# Designing a minibinder for a DUF6455 family protein

How can a binder cover greasy side chains when charged ones lie right beside them? This site on a DUF6455 family protein from Celeribacter sp. mixes nonpolar residues, which tend to hide from water, with arginines, whose charges need water or a polar partner.

Target sequence: MPMSVNPTFRGHSMLLSEMAETLGVDLAGAVRRGDIAPLDLVNRVYRCQSCSSPDICSKFIAAHKQTGARLAPCYCRNKEALEQMARVEATPSTRARSDKR

Starting binder: KKKKKRRRKALREIERALMKLLKESKSFEQFRRAARRIKREVESAPYSEETKRIFRAIIKGLEELAERVKSLKKFLEKAEFAIDAMYIIFLN

Modelled complex:
């Protein structure tokens, strides 16, 4: 029985998560808080699947692993959404900083 | 560290249970009945509150999806993707 046998979808879920992290977005926290609904998350992964540049995306993430990035690359199908979430996360907040890393 | 590994194990168990529930659901009524049962089981289980909150977010999202999609087959396909995406994200 194939449960997680769509490697393209899973691969883009991982890229989306890594890009979000690179931009300073706590995507898991956003889901837990209800800031993004589970269906919206699936739609973001689908938008990522429409991207023809996954190899370049991986290289961008690797290049910015230590420094992070302020802006998503121009080809990213989730650029506007991720950057908007990053702006919200950059605002001073009483919530705990991400300890995931 | 130990708690993070235990959380990942618990999330994997919940992910597998939800996938099994989807595969066994042959109607929306069966899905809703099974969803009520698994909610009760998870809330009674010795999972952390963080894990229970993650489960609540997942199951609420699946129930909302069930209200929007008329085809059972399309619902089950989308639900499987939603569970998989959330599992990946919460593992990181």
């Amino acid at each position: 029985m194939p449960m997680s046998v769509n490697p393209t979808f899973r691969g883009h879920s991982m890229l989306l998560s890594e890009m979000a992290e690179t931009l300073g977005v706590d995507l898991a926290g956003a889901v837990r808080r209800g800031d993004i609904a589970p269906l919206d998350l699936v739609n973001r992964v689908y938008r990522c699947q429409s991207c023809s540049s996954p190899d370049i995306c991986s290289k961008f993430i690797a290049a910015h692993k230590q420094t992070g990035a302020r802006l998503a690359p121009c080809y990213c199908r989730n650029k506007e959404a991720l950057e908007q979430m990053a702006r919200v996360e950059a605002t001073p907040s009483t919530r705990a900083r991400s300890d995931k890393r | 560290k130990k708690k993070k590994k235990r959380r990942r194990k618990a999330l994997r168990e919940i992910e597998r249970a939800l996938m099994k529930l989807l595969k066994e659901s042959k109607s929306f009524e069966q899905f809703r009945r099974a969803a009520r049962r698994i909610k009760r089981e998870v809330e009674s289980a010795p999972y952390s509150e963080e894990t229970k909150r993650i489960f609540r977010a997942i199951i609420k999202g699946l129930e909302e999806l069930a209200e929007r999609v008329k085809s059972l087959k399309k619902f089950l396909e989308k639900a499987e993707f939603a569970i998989d995406a959330m599992y990946i994200i919460f593992l990181n």

Every structure and binding outcome here comes from computation rather than experiment.

The 92-residue binder initially docks mainly through helix 4. Each design mutates the parent, meaning the best binder so far, and is compared with it.

## Design 1: valine in place of Ile88

Q: With this mutation in helix 4, would the binder hold the target more firmly?

A: No, it is predicted to hold about as firmly as before, and the parent stays. Valine, one carbon shorter, loses the target's Arg10 but keeps Ser13 and Met14, which apparently suffices.

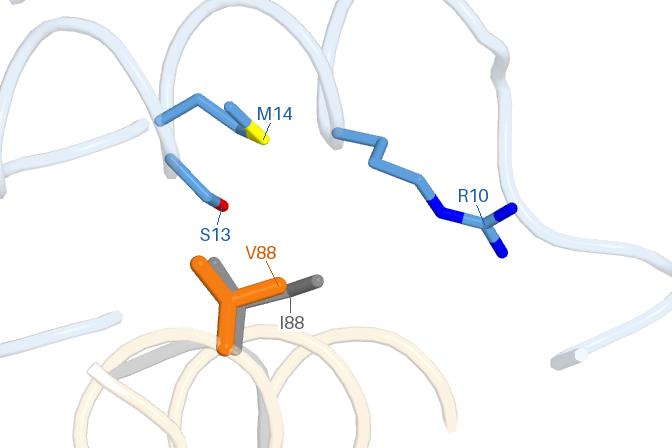
Valine (orange) in place of Ile88 (gray), with target Arg10, Ser13 and Met14 (blue). In every panel, a dashed line is a polar contact in that particular model; a bond that most other predictions lack is treated as absent in the text.

## Design 2: tyrosine in place of Phe90

Q: What does this helix 4 mutation mean for binding?

A: Reduced binding is predicted, so Phe90 stays. Its ring rests against the target's Ala28, Val31 and Arg32, whereas the tyrosine design cannot be placed reliably. The added hydroxyl may be hard to accommodate there.

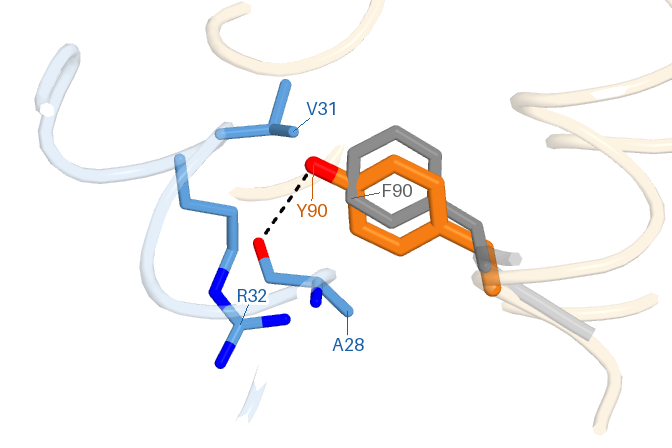
Tyrosine in place of Phe90, with target Ala28, Val31 and Arg32.

## Design 3: valine in place of Phe81

Q: A colleague thinks this helix 4 mutation weakens binding. Do the predictions agree?

A: Yes, and the parent stays. Phe81 lies against the target's Phe9 and Tyr46; with valine, the docking is uncertain. This parent may depend on the ring's reach.

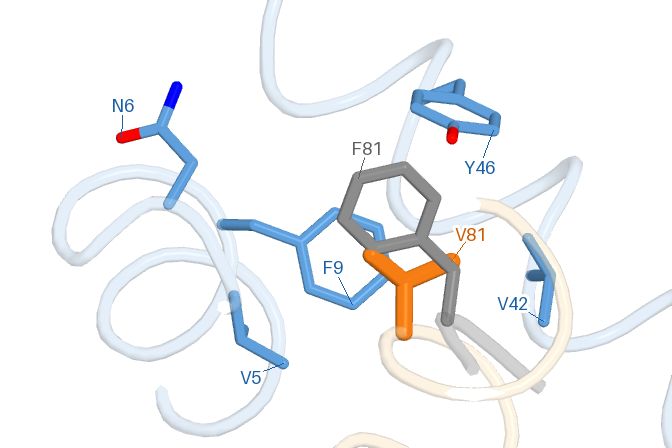
Valine in place of Phe81, with target Phe9, Val42 and Tyr46.

## Design 4: aspartate in place of Ile88

Q: Would aspartate here give a firmer hold?

A: No, the predicted hold is less firm, so Ile88 remains. No dependable pose emerges. Although the target's Arg10 is nearby, a charge probably makes a poor substitute for nonpolar contact with its Met14.

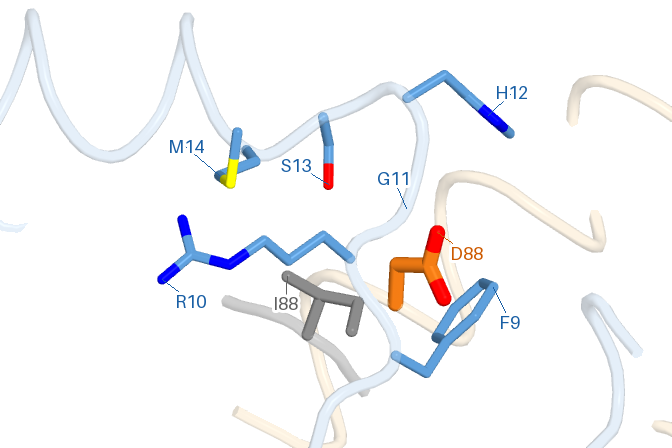
Aspartate in place of Ile88, with target Arg10, Ser13 and Met14.

## Design 5: histidine in place of Phe81

Q: How would you summarise this mutation's effect?

A: Predicted binding is enhanced, and this becomes the parent. Histidine keeps the target's Phe9 and Tyr46, adds Val42, and hydrogen-bonds to Tyr46. A polar ring plausibly suits a partner that offers both a ring and a hydroxyl.

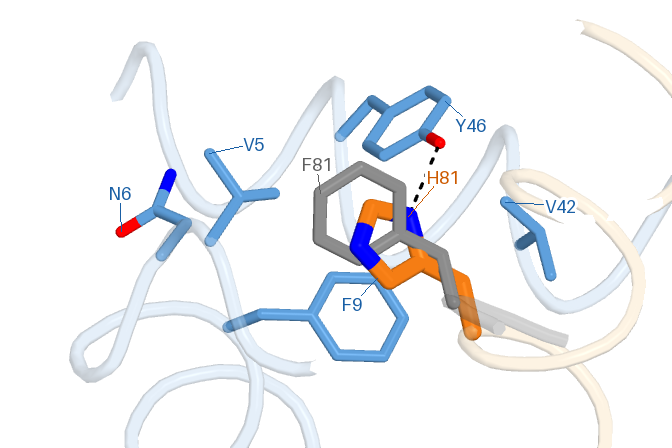
Histidine in place of Phe81, with target Phe9, Val42 and Tyr46.

## Design 6: arginine in place of Leu62

Q: Is my colleague justified in expecting poorer binding from this helix 3 mutation?

A: Yes, predicted binding is far poorer, and Leu62 stays. The leucine has no consistent target contact, and the arginine design docks unreliably. Contacts do not explain the loss; the charge may disturb the binder's own fold.

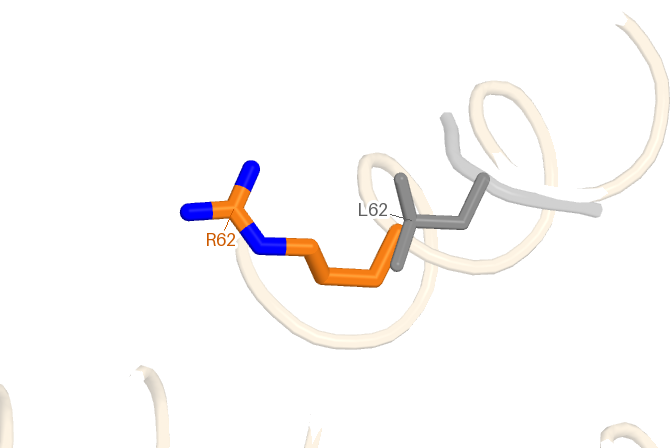
Arginine in place of Leu62, overlaid on the parent's pose, with no target residue close enough to draw.

## Design 7: leucine in place of Glu80

Q: Would this helix 4 mutation tighten the binder's grip?

A: No, the modelled grip loosens, so Glu80 stays. Unlike glutamate, which has no lasting target partner, leucine reaches the target's Met3. The binder's His81 and Asp84 also gain target Val5, so the contacts leave the decline unexplained.

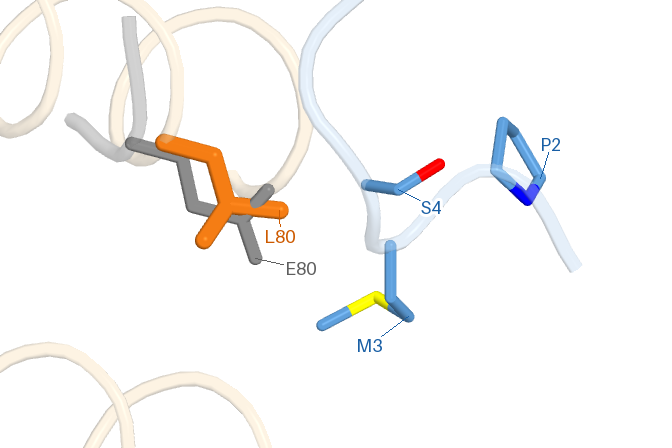
Leucine in place of Glu80, with target Pro2, Met3 and Ser4.

## Design 8: tyrosine in place of Glu80

Q: What is the consequence of tyrosine at the same position?

A: Computed binding is reduced, and the parent stands. Neither side chain engages the target consistently. Both replacements remove a negative charge, which may help this lysine- and arginine-rich binder in ways that contacts miss.

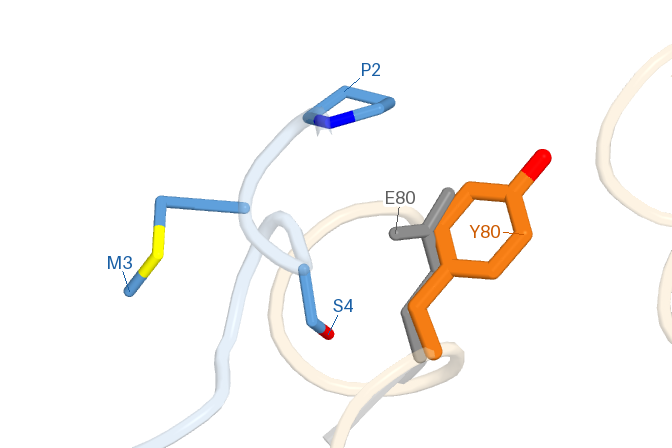
Tyrosine in place of Glu80, with target Pro2, Met3 and Ser4.

## Design 9: leucine in place of Ala85

Q: My colleague suspects this helix 4 variant binds more poorly. What is your opinion?

A: It is predicted to bind more strongly, and becomes the parent. Alanine meets the target's Phe9 and Leu41; leucine adds Ser13, Val42 and Val45, probably filling a largely nonpolar hollow. The binder's Lys78 gains contact with target Val42 and a hydrogen bond to Asn43, while binder Ile89 loses target Leu41.

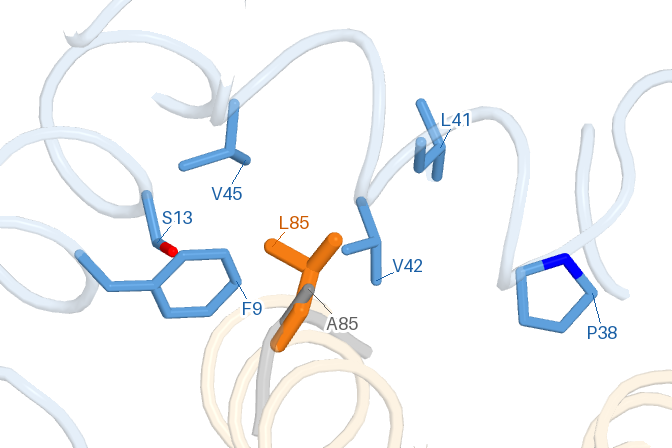
Leucine in place of Ala85, with target Phe9, Ser13, Leu41, Val42 and Val45.

## Design 10: tyrosine in place of Asp84

Q: With this change to helix 4, would the binder hold on more firmly?

A: Yes, more firmly in the prediction, and Tyr84 is carried forward. Asp84 begins with a salt bridge to the target's Arg10, but in this parent only grazes it and Phe9. Tyrosine lies against both and against target Val5, which binder His81 also gains. A broad ring seems more useful than a poorly engaged charge.

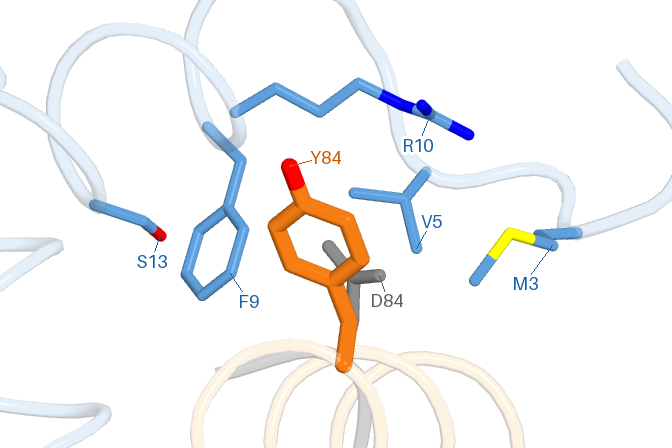
Tyrosine in place of Asp84, with target Val5, Phe9 and Arg10.

## Design 11: leucine in place of Ile89

Q: How does this helix 4 mutation affect binding?

A: Predicted binding is essentially unaltered, so the parent stays. Leucine keeps the target's Leu27 but loses Ala28, suggesting that the latter contact is dispensable.

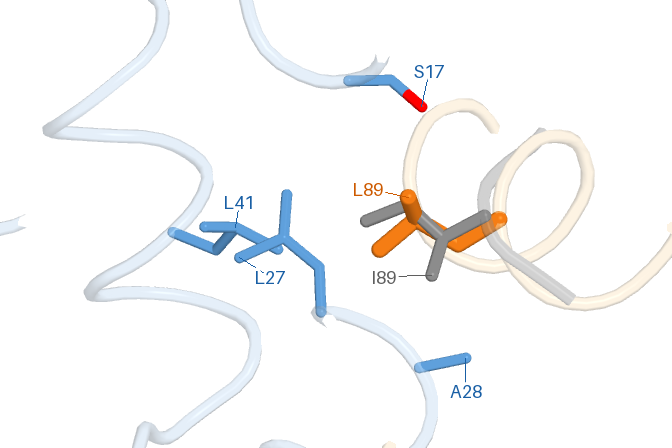
Leucine in place of Ile89, with target Leu27 and Ala28.

## Design 12: isoleucine in place of Ala57, phenylalanine in place of Ile88

Q: Is it true, as my colleague thinks, that this pair weakens binding?

A: No, predicted binding is stronger, and both mutations are kept. On helix 3, Ala57 merely brushes the target's Val31 and Pro38, whereas isoleucine presses on Arg32 and Pro38. Position 88 trades target Ser13 for Met14. Either larger side chain could improve the fit; their contributions cannot be separated.

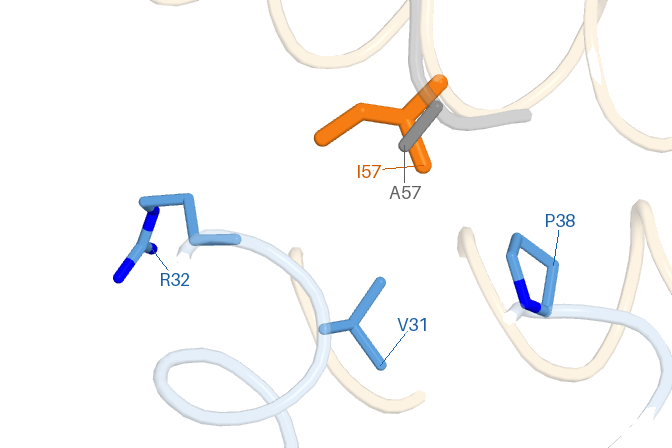
Isoleucine in place of Ala57, with target Val31, Arg32 and Pro38.

## Design 13: serine in place of His81, proline in place of Phe90

Q: Would these two mutations give a firmer hold?

A: No, the computed hold is far weaker, and neither is kept. Serine retains the target's Phe9 and gains Val42, but loses Val5 and Tyr46, hydrogen bond included. Proline loses target Ala28, and binder Lys78 loses target Val42, Asn43 and Tyr46. Proline may distort helix 4, though neither mutation is tested alone.

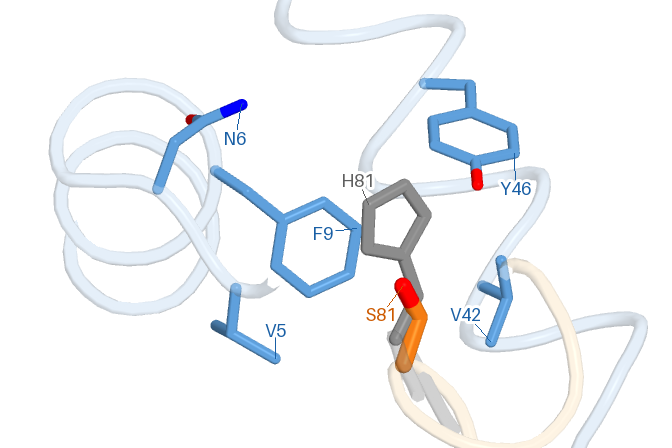
Serine in place of His81, with target Val5, Phe9, Val42 and Tyr46.

## Design 14: glutamine in place of Arg7

Q: What follows for binding from this helix 1 mutation?

A: Little change is predicted, and Arg7 stays. Glutamine removes a positive charge near the target's Arg32 without finding a steady partner, while binder Glu80 gains target Val5. The repulsion apparently costs little.

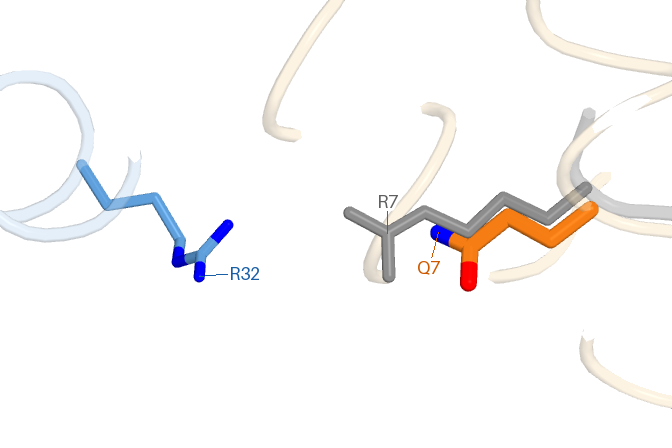
Glutamine in place of Arg7, with target Arg32.

## Design 15: valine in place of His81

Q: My colleague expects poorer binding here. Do you agree?

A: No, predicted binding is comparable, and His81 stays. Valine gives up the target's Tyr46 and its hydrogen bond, keeps Val5 and Phe9, and adds Ser4 and Val42. Binder Met19 and Glu80 gain target Pro2, and binder Phe88 gains target Ser13. Perhaps this parent's broader interface cushions a side chain that design 3 could not tolerate.

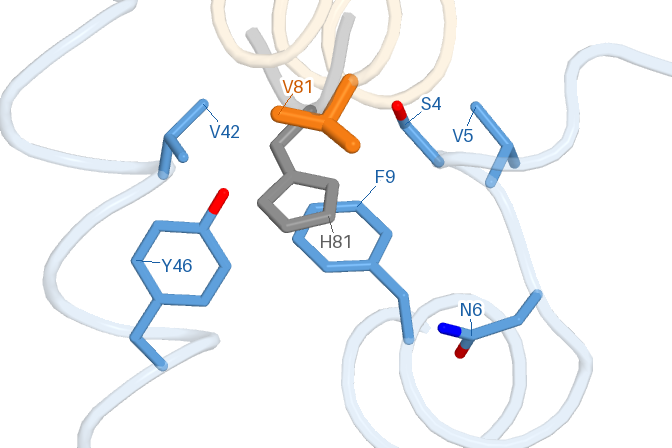
Valine in place of His81, with target Ser4, Val5, Phe9, Val42 and Tyr46.

## Design 16: phenylalanine in place of Met19, leucine in place of Ile89

Q: Would the binder grip more firmly with this pair?

A: Yes, the predicted grip is firmer, and both join the parent. On helix 1, Met19 only skims the target's Val5, whereas phenylalanine covers its Met1 and Pro2. Leu89 keeps target Leu27 but loses Ala28 and Val31. Binder Glu80 gains target Pro2, binder His81 meets target Ser4 and hydrogen-bonds to its backbone, and binder Leu85 loses target Phe9. Leu89 alone is neutral in design 11, which points to Phe19, although that parent differs.

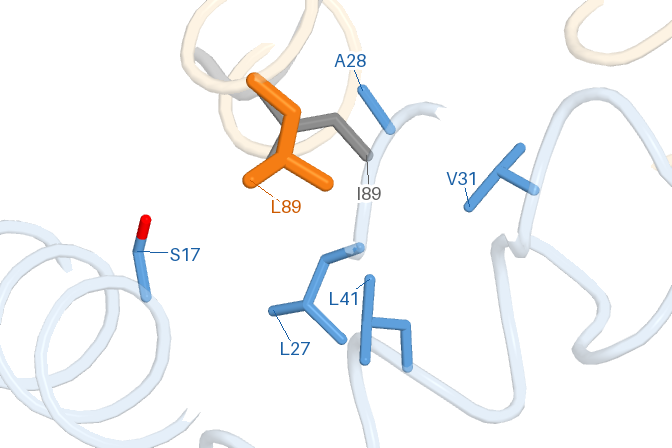
Leucine in place of Ile89, with target Leu27, Ala28 and Val31.

## Design 17: glutamate in place of Phe19

Q: How would you sum up this mutation's consequence?

A: Reduced binding is predicted, so Phe19 stays. Glutamate lets go of the target's Met1 and Pro2. Binder Glu80, Tyr84 and Met86 lose target Pro2, Met1 and Leu41, respectively, though binder Phe88 gains target Ser17. The target's first residues seem to prefer a nonpolar neighbour.

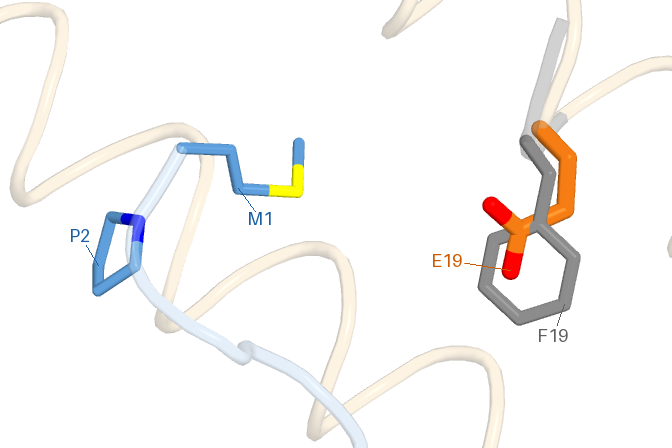
Glutamate in place of Phe19, with target Met1 and Pro2.

## Design 18: tryptophan in place of Leu65

Q: Does this helix 3 mutation weaken binding, as my colleague believes?

A: No, modelled binding is comparable, and Leu65 stays. Both side chains rest on the target's Leu39, and the larger ring finds no additional partner.

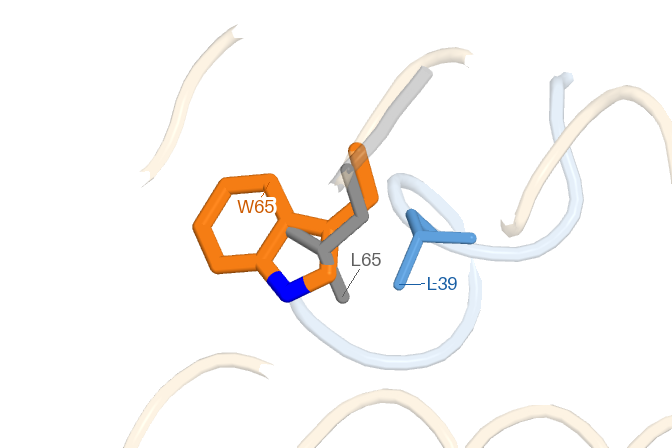
Tryptophan in place of Leu65, with target Leu39.

## What this target wants from a binder

Design 16 is the best overall, with a confidently modelled interface and far better predicted binding than the start. It carries Phe19, Ile57, His81, Tyr84, Leu85, Phe88 and Leu89.

Final binder: KKKKKRRRKALREIERALFKLLKESKSFEQFRRAARRIKREVESAPYSEETKRIFRIIIKGLEELAERVKSLKKFLEKAEHAIYLMYFLFLN

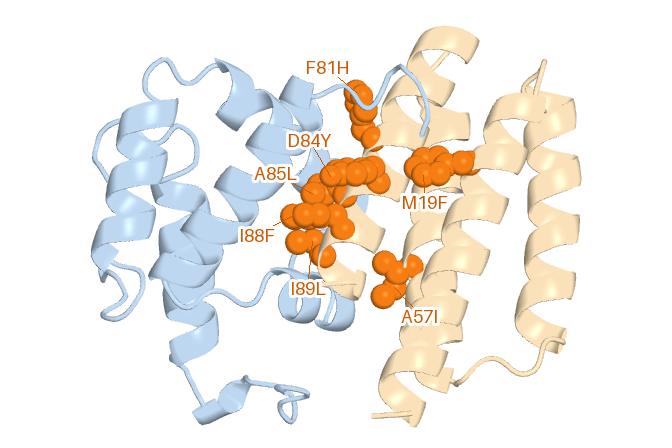
The final complex, with the target pale blue, the binder pale orange and side chains that differ from the start as orange spheres.

The predictions favor a largely nonpolar face on helix 4. They favor leucine at 85 against the target's Leu41, Val42 and Val45; tyrosine at 84 across its Val5, Phe9 and Arg10; and phenylalanine at 90 beside its Ala28, Val31 and Arg32. Histidine at 81 adds hydrogen bonds to target Tyr46 and Ser4, although valine does about as well in a later parent. Binder Lys78 supplies another, to target Asn43.

Nonpolar side chains at 88 and 89 meet target Met14 and Leu27, with some freedom of shape. The binder's Phe19 and Ile57, each introduced alongside another mutation, extend the interface to the target's N-terminus and Pro38.

The predictions disfavor acidic residues at binder positions 19 and 88, arginine at 62, tyrosine at 90, leucine or tyrosine in place of Glu80, and serine at 81 combined with proline at 90.